# An antibody against the helical face of a P-II protein

The binder covers two helices and an adjoining loop on a P-II family nitrogen regulator from Nitrososphaerota. This surface mixes acidic and basic side chains with a few hydrophobic ones.

Target sequence: MLKIEAIIRSSMLQDIQAILAKNGIPTFSVYQVQITGVHKAHKSLRYKTSDFIPKSKIEILCPDNAGDEIVKIIQDTARTGEKGDGIVYVYNINKLVKIRNGDVGEKALS

Starting antibody Fv: VH: QVQLVQSGAEVKKPGASVKVSCKAFGYTFTDYVLHWVRQAPGQGLEWVGWIKPKHDIANYAQKFQGRVTMTRDTSISTAYMELSRLRSDDTAVYYCARNIFISSGLDIWGQGTMVTVSS VL: DIQMTQSPSSVSASVGDRVTIACRASESISSFLNWYQQRPGKAPQLLIYAASKLQSGVPSRFSGSGSGTDFTLTINSLQPEDFATYYCQQGWDYPLTFGGGTKLEIK

The predicted pose of the binder on its target:
Amino acid sequence: MLKIEAIIRSSMLQDIQAILAKNGIPTFSVYQVQITGVHKAHKSLRYKTSDFIPKSKIEILCPDNAGDEIVKIIQDTARTGEKGDGIVYVYNINKLVKIRNGDVGEKALS
Amino acid sequence: QVQLVQSGAEVKKPGASVKVSCKAFGYTFTDYVLHWVRQAPGQGLEWVGWIKPKHDIANYAQKFQGRVTMTRDTSISTAYMELSRLRSDDTAVYYCARNIFISSGLDIWGQGTMVTVSS
Amino acid sequence: DIQMTQSPSSVSASVGDRVTIACRASESISSFLNWYQQRPGKAPQLLIYAASKLQSGVPSRFSGSGSGTDFTLTINSLQPEDFATYYCQQGWDYPLTFGGGTKLEIK
């Protein structure tokens, strides 16, 4: 079992939702985050300012054999080629239990 | 009914530019990434780049950086590829093709546009 | 860049034959391998995507297999319309890259 997390441009969130749904992944968790960023706001450059840049974070639980495809979908869909496109990372999940009925592992996802 | 229709053949001299169009029919143009792929006479297939029509975002193969521009007009469901400073080795059939998102497969191809660069 | 090596570069076969075409990637591409058929003077057409998934409208005599670096296209019981050039293409990383092609000719 895998947990896939991604931090992406919020402007790409709707595209990712649509593509994942078309590929059999209609639901996942989303929340807003802020990440640190450094910008040169003035030509003088005597001061750095540290801004918080809003991004969207998504979390997806999946079987091991779906991980590469989901990571690629997220990467390709969110990609602009510019700095700030984000990151995708994957955790192993040791135990997954459906609260309603006690199903474990892949059964807990249905 | 889903199809991509490209502009007609072009003959150009070295140093000129060419702009090829690709019009989409039968699907929501802004929902899919569009790729450009070329094929020199008697040769294999070479990827040029992609455009995301919804966001007007394009990415190009390194070989074409600085010479290619991909644009679109969403009001007429049309994508464009412009290649500048043409050379004789740019002579090829240029295809537009739609991305299926899984494995970056290209499920619908335009008929191709022959671009001939000769002195 | 990920290099795609196709073999053989050409094959002669008869109607009814079984043909196998190989494609090797220079690094692992998981199952992100697509197969295309190109008839003379025509655009390529997608046959197989994600290594083994048959594109809608493609006859079941076409099949794909493999993962990682080694992939195979198999055509069972060749038909006259199957004499064409076949390309593999990796979709794992940019730039997208194609194999050199395999020309399937009538014997």

All structures and outcomes here are computed predictions, untested by experiment. Numbering runs sequentially along each chain. Binder residues are marked heavy or light, and unmarked residues belong to the target. Each design is made from the parent, the best design so far.

## The heavy-chain loops and light CDR3

Design 1. Light W92 rests on D68 and hydrogen-bonds to K72 through its backbone. Heavy S104 grazes D76, and heavy V33 has no steady contact. How do heavy V33L, heavy S104T and light W92F alter recognition?

Prediction: Recognition worsens. No reliable pose emerges, so the loss cannot be traced to one change.

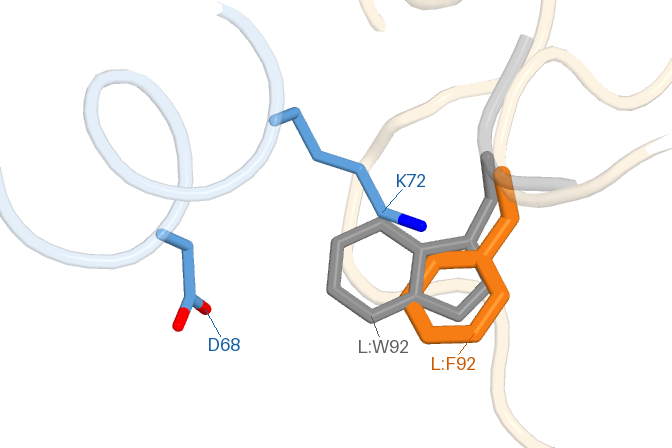
Light W92F beside D68 and K72, with the old side chain gray, the new one orange and target residues blue. Here and below, any dashes link polar atoms that lie close in one sampled model; only those that persist from model to model count as bonds in the text.

Design 2. Heavy K54 forms a salt bridge with D15, and heavy N59 hydrogen-bonds to the T80 backbone. Would heavy K54H and heavy N59S strengthen the grip?

Prediction: No, they weaken it greatly, leaving the pose uncertain. Mostly neutral histidine probably replaces lysine poorly, and serine may fall short of T80.

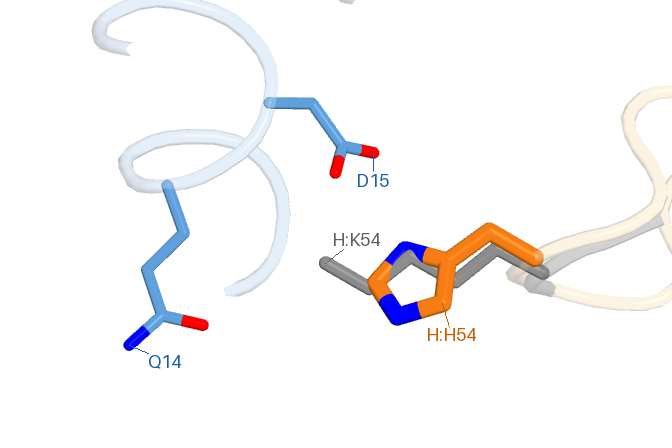
Heavy K54H beside Q14 and D15.

Design 3. Heavy H55 lies against M12 and hydrogen-bonds to D15, while heavy I57 touches T80. Do heavy H55R and heavy I57T weaken the interaction?

Prediction: Yes, severely, and no convincing complex forms. Arginine may fit badly despite complementing the charge of D15, or threonine may offer T80 too little nonpolar surface.

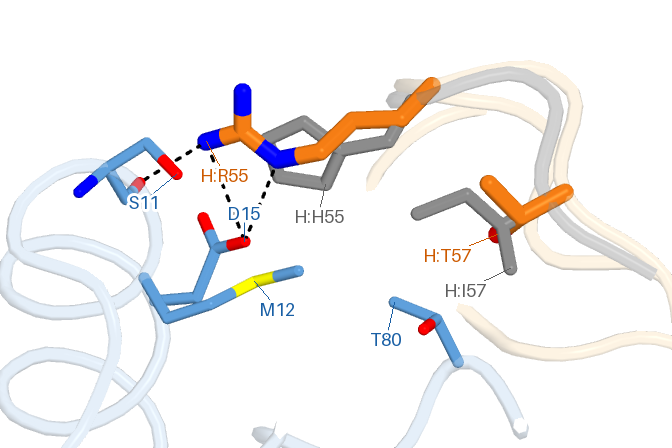
Heavy H55R and heavy I57T with S11, M12, D15 and T80.

## The acidic patch under the light chain

Design 4. Light S30 touches and hydrogen-bonds to D68, and light G91 brushes K72. How do light S30T and light G91N affect recognition?

Prediction: Recognition worsens, and the pose is unresolved. Both changes add bulk, so crowding is one possible cause.

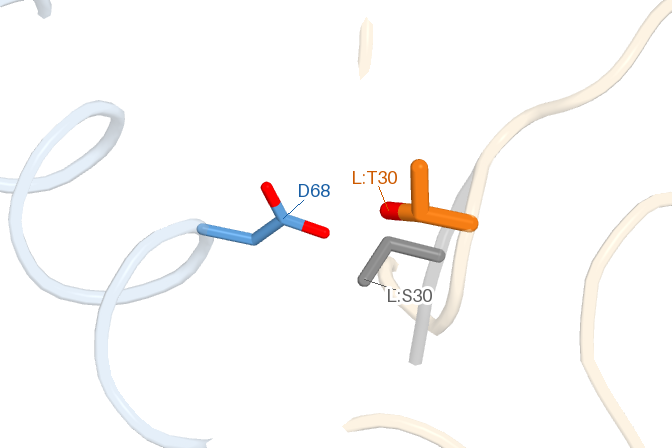
Light S30T beside D68.

Design 5. Light F32 lies across D68, E69 and K72, which light G91 just reaches. Would light F32H and light G91A tighten the grip?

Prediction: No, modelled binding stays roughly where it was, and the parent is kept. Light H32 still touches K72, and both it and heavy S103 gain hydrogen bonds to E69. Light S30 loses its bond to D68, perhaps cancelling the gain.

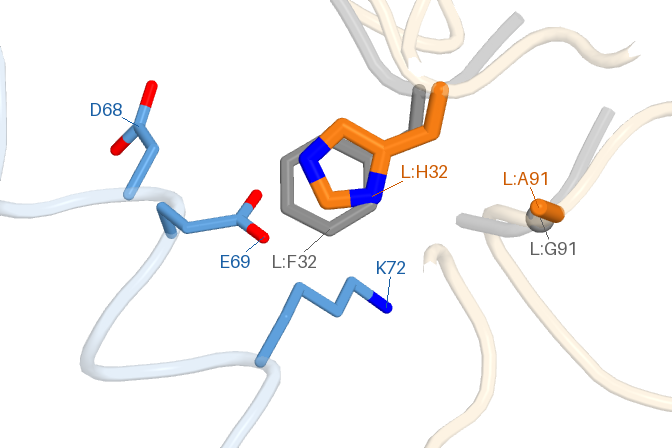
Light F32H and light G91A with D68, E69 and K72.

## The two helices and the adjoining loop

Design 6. Heavy Y32 skims K22, and heavy I57 rests on T80. Do heavy Y32W and heavy I57V weaken the interaction?

Prediction: Yes, sharply, with no dependable pose. Tryptophan may be too large, or valine too short to cover T80.

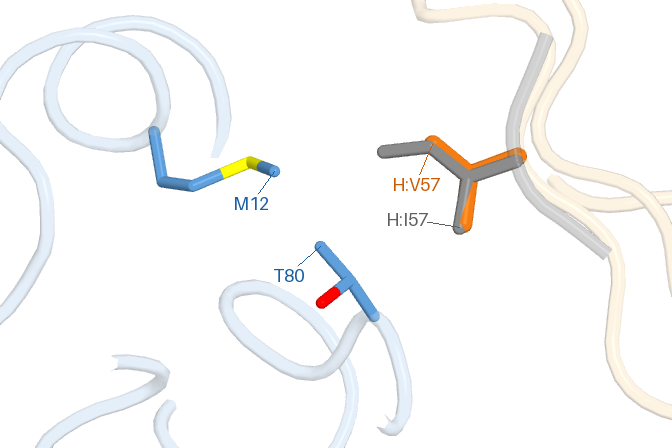
Heavy I57V with M12 and T80.

Design 7. Heavy I100 has no lasting contact, while light W92 touches D68 and bonds to K72 through its backbone. How do heavy I100L and light W92Y alter recognition?

Prediction: Recognition improves, and this design becomes the parent. Heavy L100 meets I19 and K22, while heavy F101 leaves I19. Light Y92 keeps the backbone bond and leans on K72. Heavy D31 gains a salt bridge to K22, and heavy S103 engages K72 and D76. Leucine's different branching may reseat the loop, although either change could be responsible.

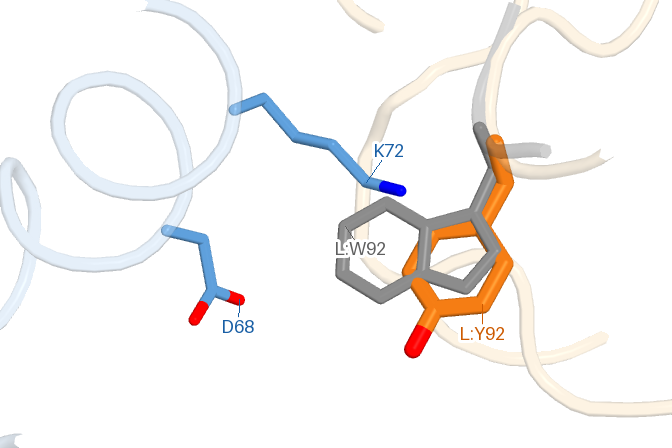
Light W92Y beside D68 and K72.

Design 8. Heavy S103 touches K72 and hydrogen-bonds to D76, while light F32 covers D68, E69 and K72. Would heavy S103K and light F32H strengthen the grip?

Prediction: No, the grip is far weaker and the pose uncertain. Light F32H is tolerated in design 5, so suspicion falls on the lysine, which may crowd or repel K72.

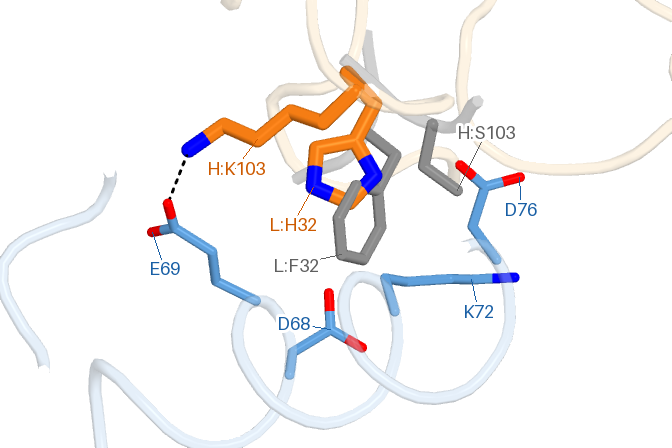
Light F32H and heavy S103K with D68, E69, K72 and D76.

Design 9. Heavy F101 now sits on I73 and D76, and light K53 forms a salt bridge with E69. Do heavy F101Y and light K53R weaken the interaction?

Prediction: No, it is essentially unaffected, and the parent stays. Light R53 preserves the bridge, while heavy Y101 shifts to I19. New contacts with N23, R79 and T80 seem to offset heavy L100 leaving I19 and K22 and heavy I102 losing its bond to D76.

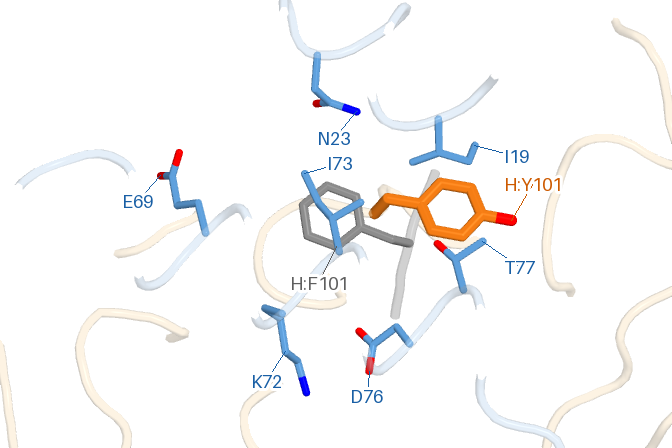
Heavy F101Y with target residues including I19, I73 and D76.

Design 10. Heavy I57 touches T80, heavy I102 rests on D76 and bonds to it through its backbone, and light F32 spans D68, E69 and K72. How do heavy I57E, heavy I102K and light F32R alter recognition?

Prediction: Recognition becomes much worse, with no trustworthy pose. Each change puts a charge in place of a hydrophobic group, suggesting that even this charged surface needs nonpolar packing.

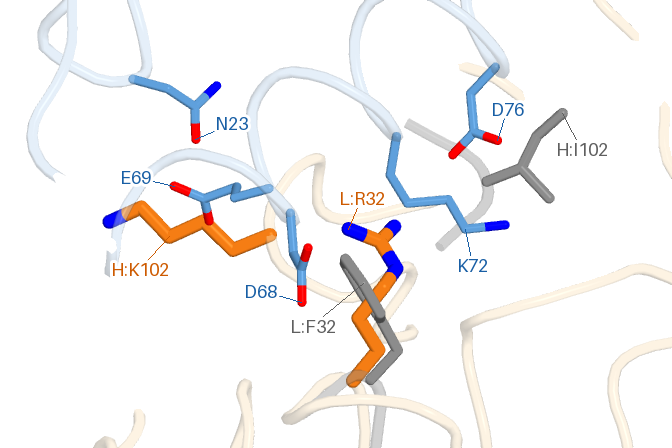
Light F32R and heavy I102K, overlaid on the parent's pose, with N23, D68, E69, K72 and D76.

Design 11. Heavy S103 contacts K72 and D76, and light Y94 lies against R79. Would heavy S103R and light Y94W improve the grip?

Prediction: No, they weaken it greatly, and the binder cannot be placed reliably. As in design 8, a long cation may not fit at heavy 103, though tryptophan could contribute.

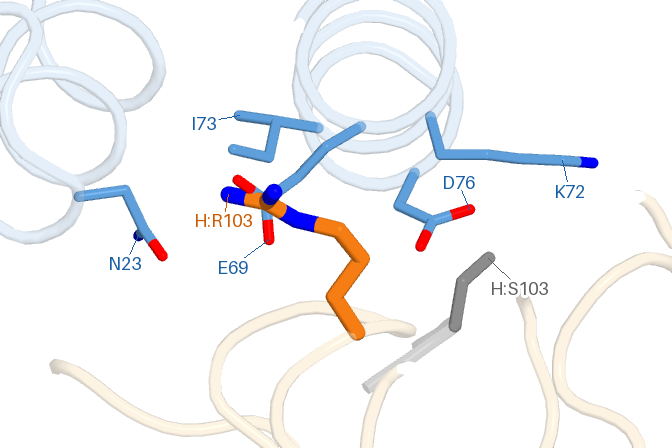
Heavy S103R, overlaid on the parent's pose, with N23, E69, K72, I73 and D76.

Design 12. Light K53 pairs with E69, and light Y94 touches R79. Do light K53R and light Y94I weaken the interaction?

Prediction: No, it is about the same, and neither change is kept. Both contacts survive, so packing against R79 apparently needs no aromatic ring. Elsewhere, heavy F101 takes over I19 from heavy L100.

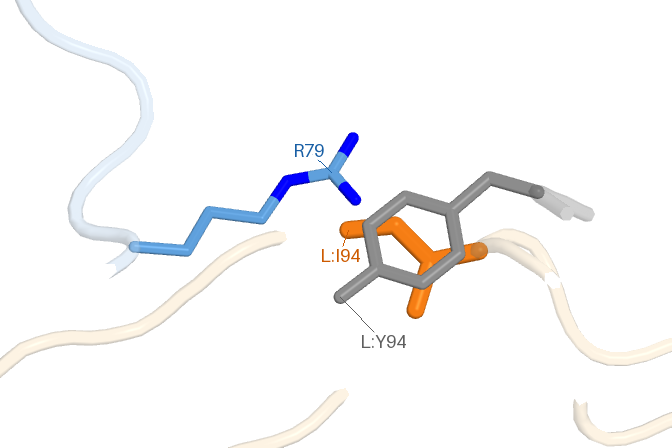
Light Y94I beside R79.

Design 13. Heavy K52 hydrogen-bonds to the backbones of D76, T77 and R79, while light Y92 touches and bonds to K72. How do heavy K52Y and light Y92Q affect recognition?

Prediction: Recognition deteriorates badly, leaving no clear pose. Lysine's ammonium group probably caps the carbonyls at the helix end, which tyrosine could not match. The light-chain change may also cost something.

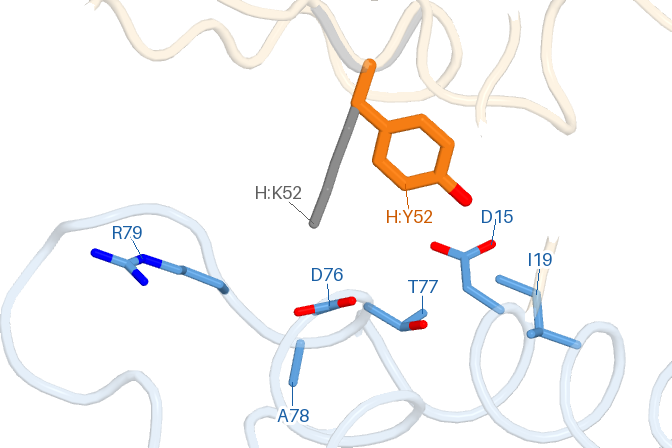
Heavy K52Y, overlaid on the parent's pose, with target residues including D76, T77 and R79.

Design 14. Heavy L100 lies on I19 and K22, and light Y92 on K72. Would heavy L100H and light Y92W strengthen the grip?

Prediction: No, they weaken it. Heavy H100 finds no steady partner, and light W92 keeps only the backbone bond to K72. Heavy F101 leaves I73 and D76 for I19 and K22, hinting that leucine had helped the loop span both helices.

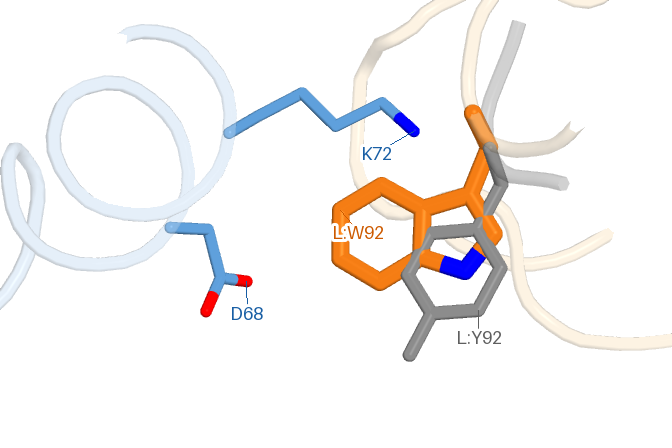
Light Y92W beside D68 and K72.

Design 15. Heavy K54 pairs with D15, light S30 hydrogen-bonds to D68, and light Y94 touches R79. Do heavy K54N, light S30R and light Y94G weaken the interaction?

Prediction: Yes, it loosens. Heavy N54 offers D15 only a hydrogen bond, light G94 loses R79, and heavy L100 leaves I19 and K22. These losses probably outweigh a new salt bridge from light R30 to D68.

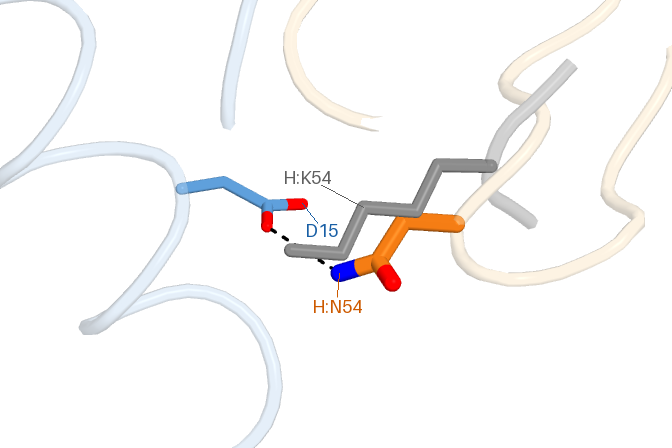
Heavy K54N beside D15.

## Around D76 and R79

Design 16. Heavy F101 rests on I73 and D76, heavy S103 contacts K72 and D76, and light K53 pairs with E69. How do heavy F101Y, heavy S103G and light K53R alter recognition?

Prediction: Recognition improves, and all three changes carry forward. Heavy Y101 hydrogen-bonds to E69 and lies along K72, I73 and D76. Light R53 keeps the bridge, and light Y94 gains a bond to D76. Heavy G103 has no steady contact, yet it alone separates this design from design 9. Glycine may give the tyrosine room or flexibility to settle.

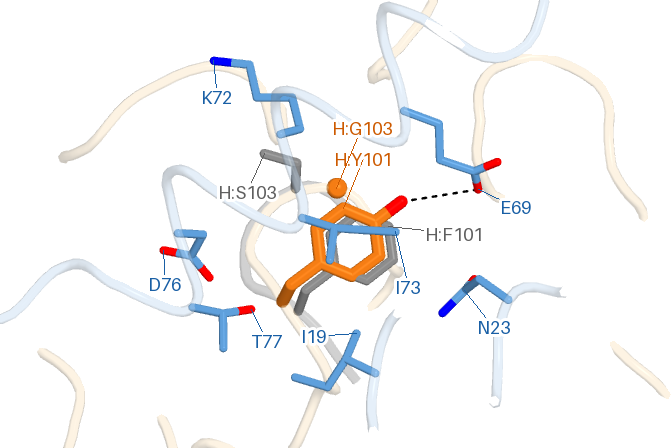
Heavy F101Y and heavy S103G with target residues including E69, K72, I73 and D76.

Design 17. Heavy F29 makes no steady contact, while light Y94 touches D76 and R79 and hydrogen-bonds to D76. Would heavy F29L and light Y94I strengthen the grip?

Prediction: Yes, computed binding strengthens, and both changes are kept. Light I94 touches only R79, and heavy L29 stays off the target. Heavy L100 regains I19, heavy I102 reaches R79, and the heavy G103 backbone bonds to D76, although heavy Y101 loses its bond to E69. The gain may come from reseating heavy CDR3, but neither change can be credited alone.

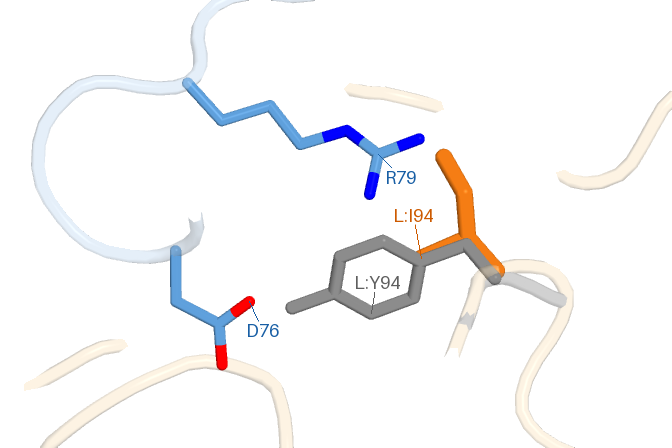
Light Y94I beside D76 and R79.

## The whole interface

Design 17 is the best overall and is predicted to bind far better than the start, with moderate confidence in its modelled interface. It carries heavy F29L, I100L, F101Y and S103G, plus light K53R, W92Y and Y94I.

Final sequence: VH: QVQLVQSGAEVKKPGASVKVSCKAFGYTLTDYVLHWVRQAPGQGLEWVGWIKPKHDIANYAQKFQGRVTMTRDTSISTAYMELSRLRSDDTAVYYCARNLYIGSGLDIWGQGTMVTVSS VL: DIQMTQSPSSVSASVGDRVTIACRASESISSFLNWYQQRPGKAPQLLIYAASRLQSGVPSRFSGSGSGTDFTLTINSLQPEDFATYYCQQGYDIPLTFGGGTKLEIK

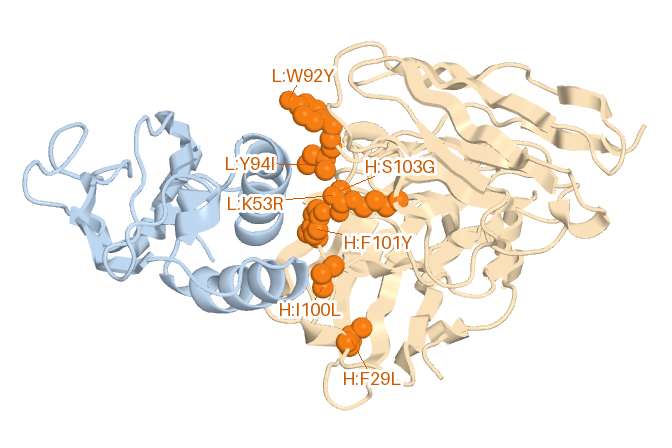
The final complex, with the target pale blue, the binder pale orange and side chains that differ from the start as orange spheres.

The predictions favor keeping heavy CDR2 intact: heavy K52 for the backbone at the helix end, heavy K54 and heavy H55 for D15, and heavy I57 for T80. They favor a heavy CDR3 that spans both helices, with leucine at 100 against I19 and K22, tyrosine at 101 along K72, I73 and D76, isoleucine at 102 on D76 and R79, and glycine at 103.

On the light chain, they favor serine at 30 for D68, a ring at 32 over K72, a positive charge at 53 for E69, tyrosine at 92 with its backbone bonded to K72, and a side chain at 94 that can lie against R79.

Since changes come in groups, the warnings are inferences. The predictions argue against long cations at heavy 103, charges in place of hydrophobic contacts, and replacing the lysines at heavy 52 and 54.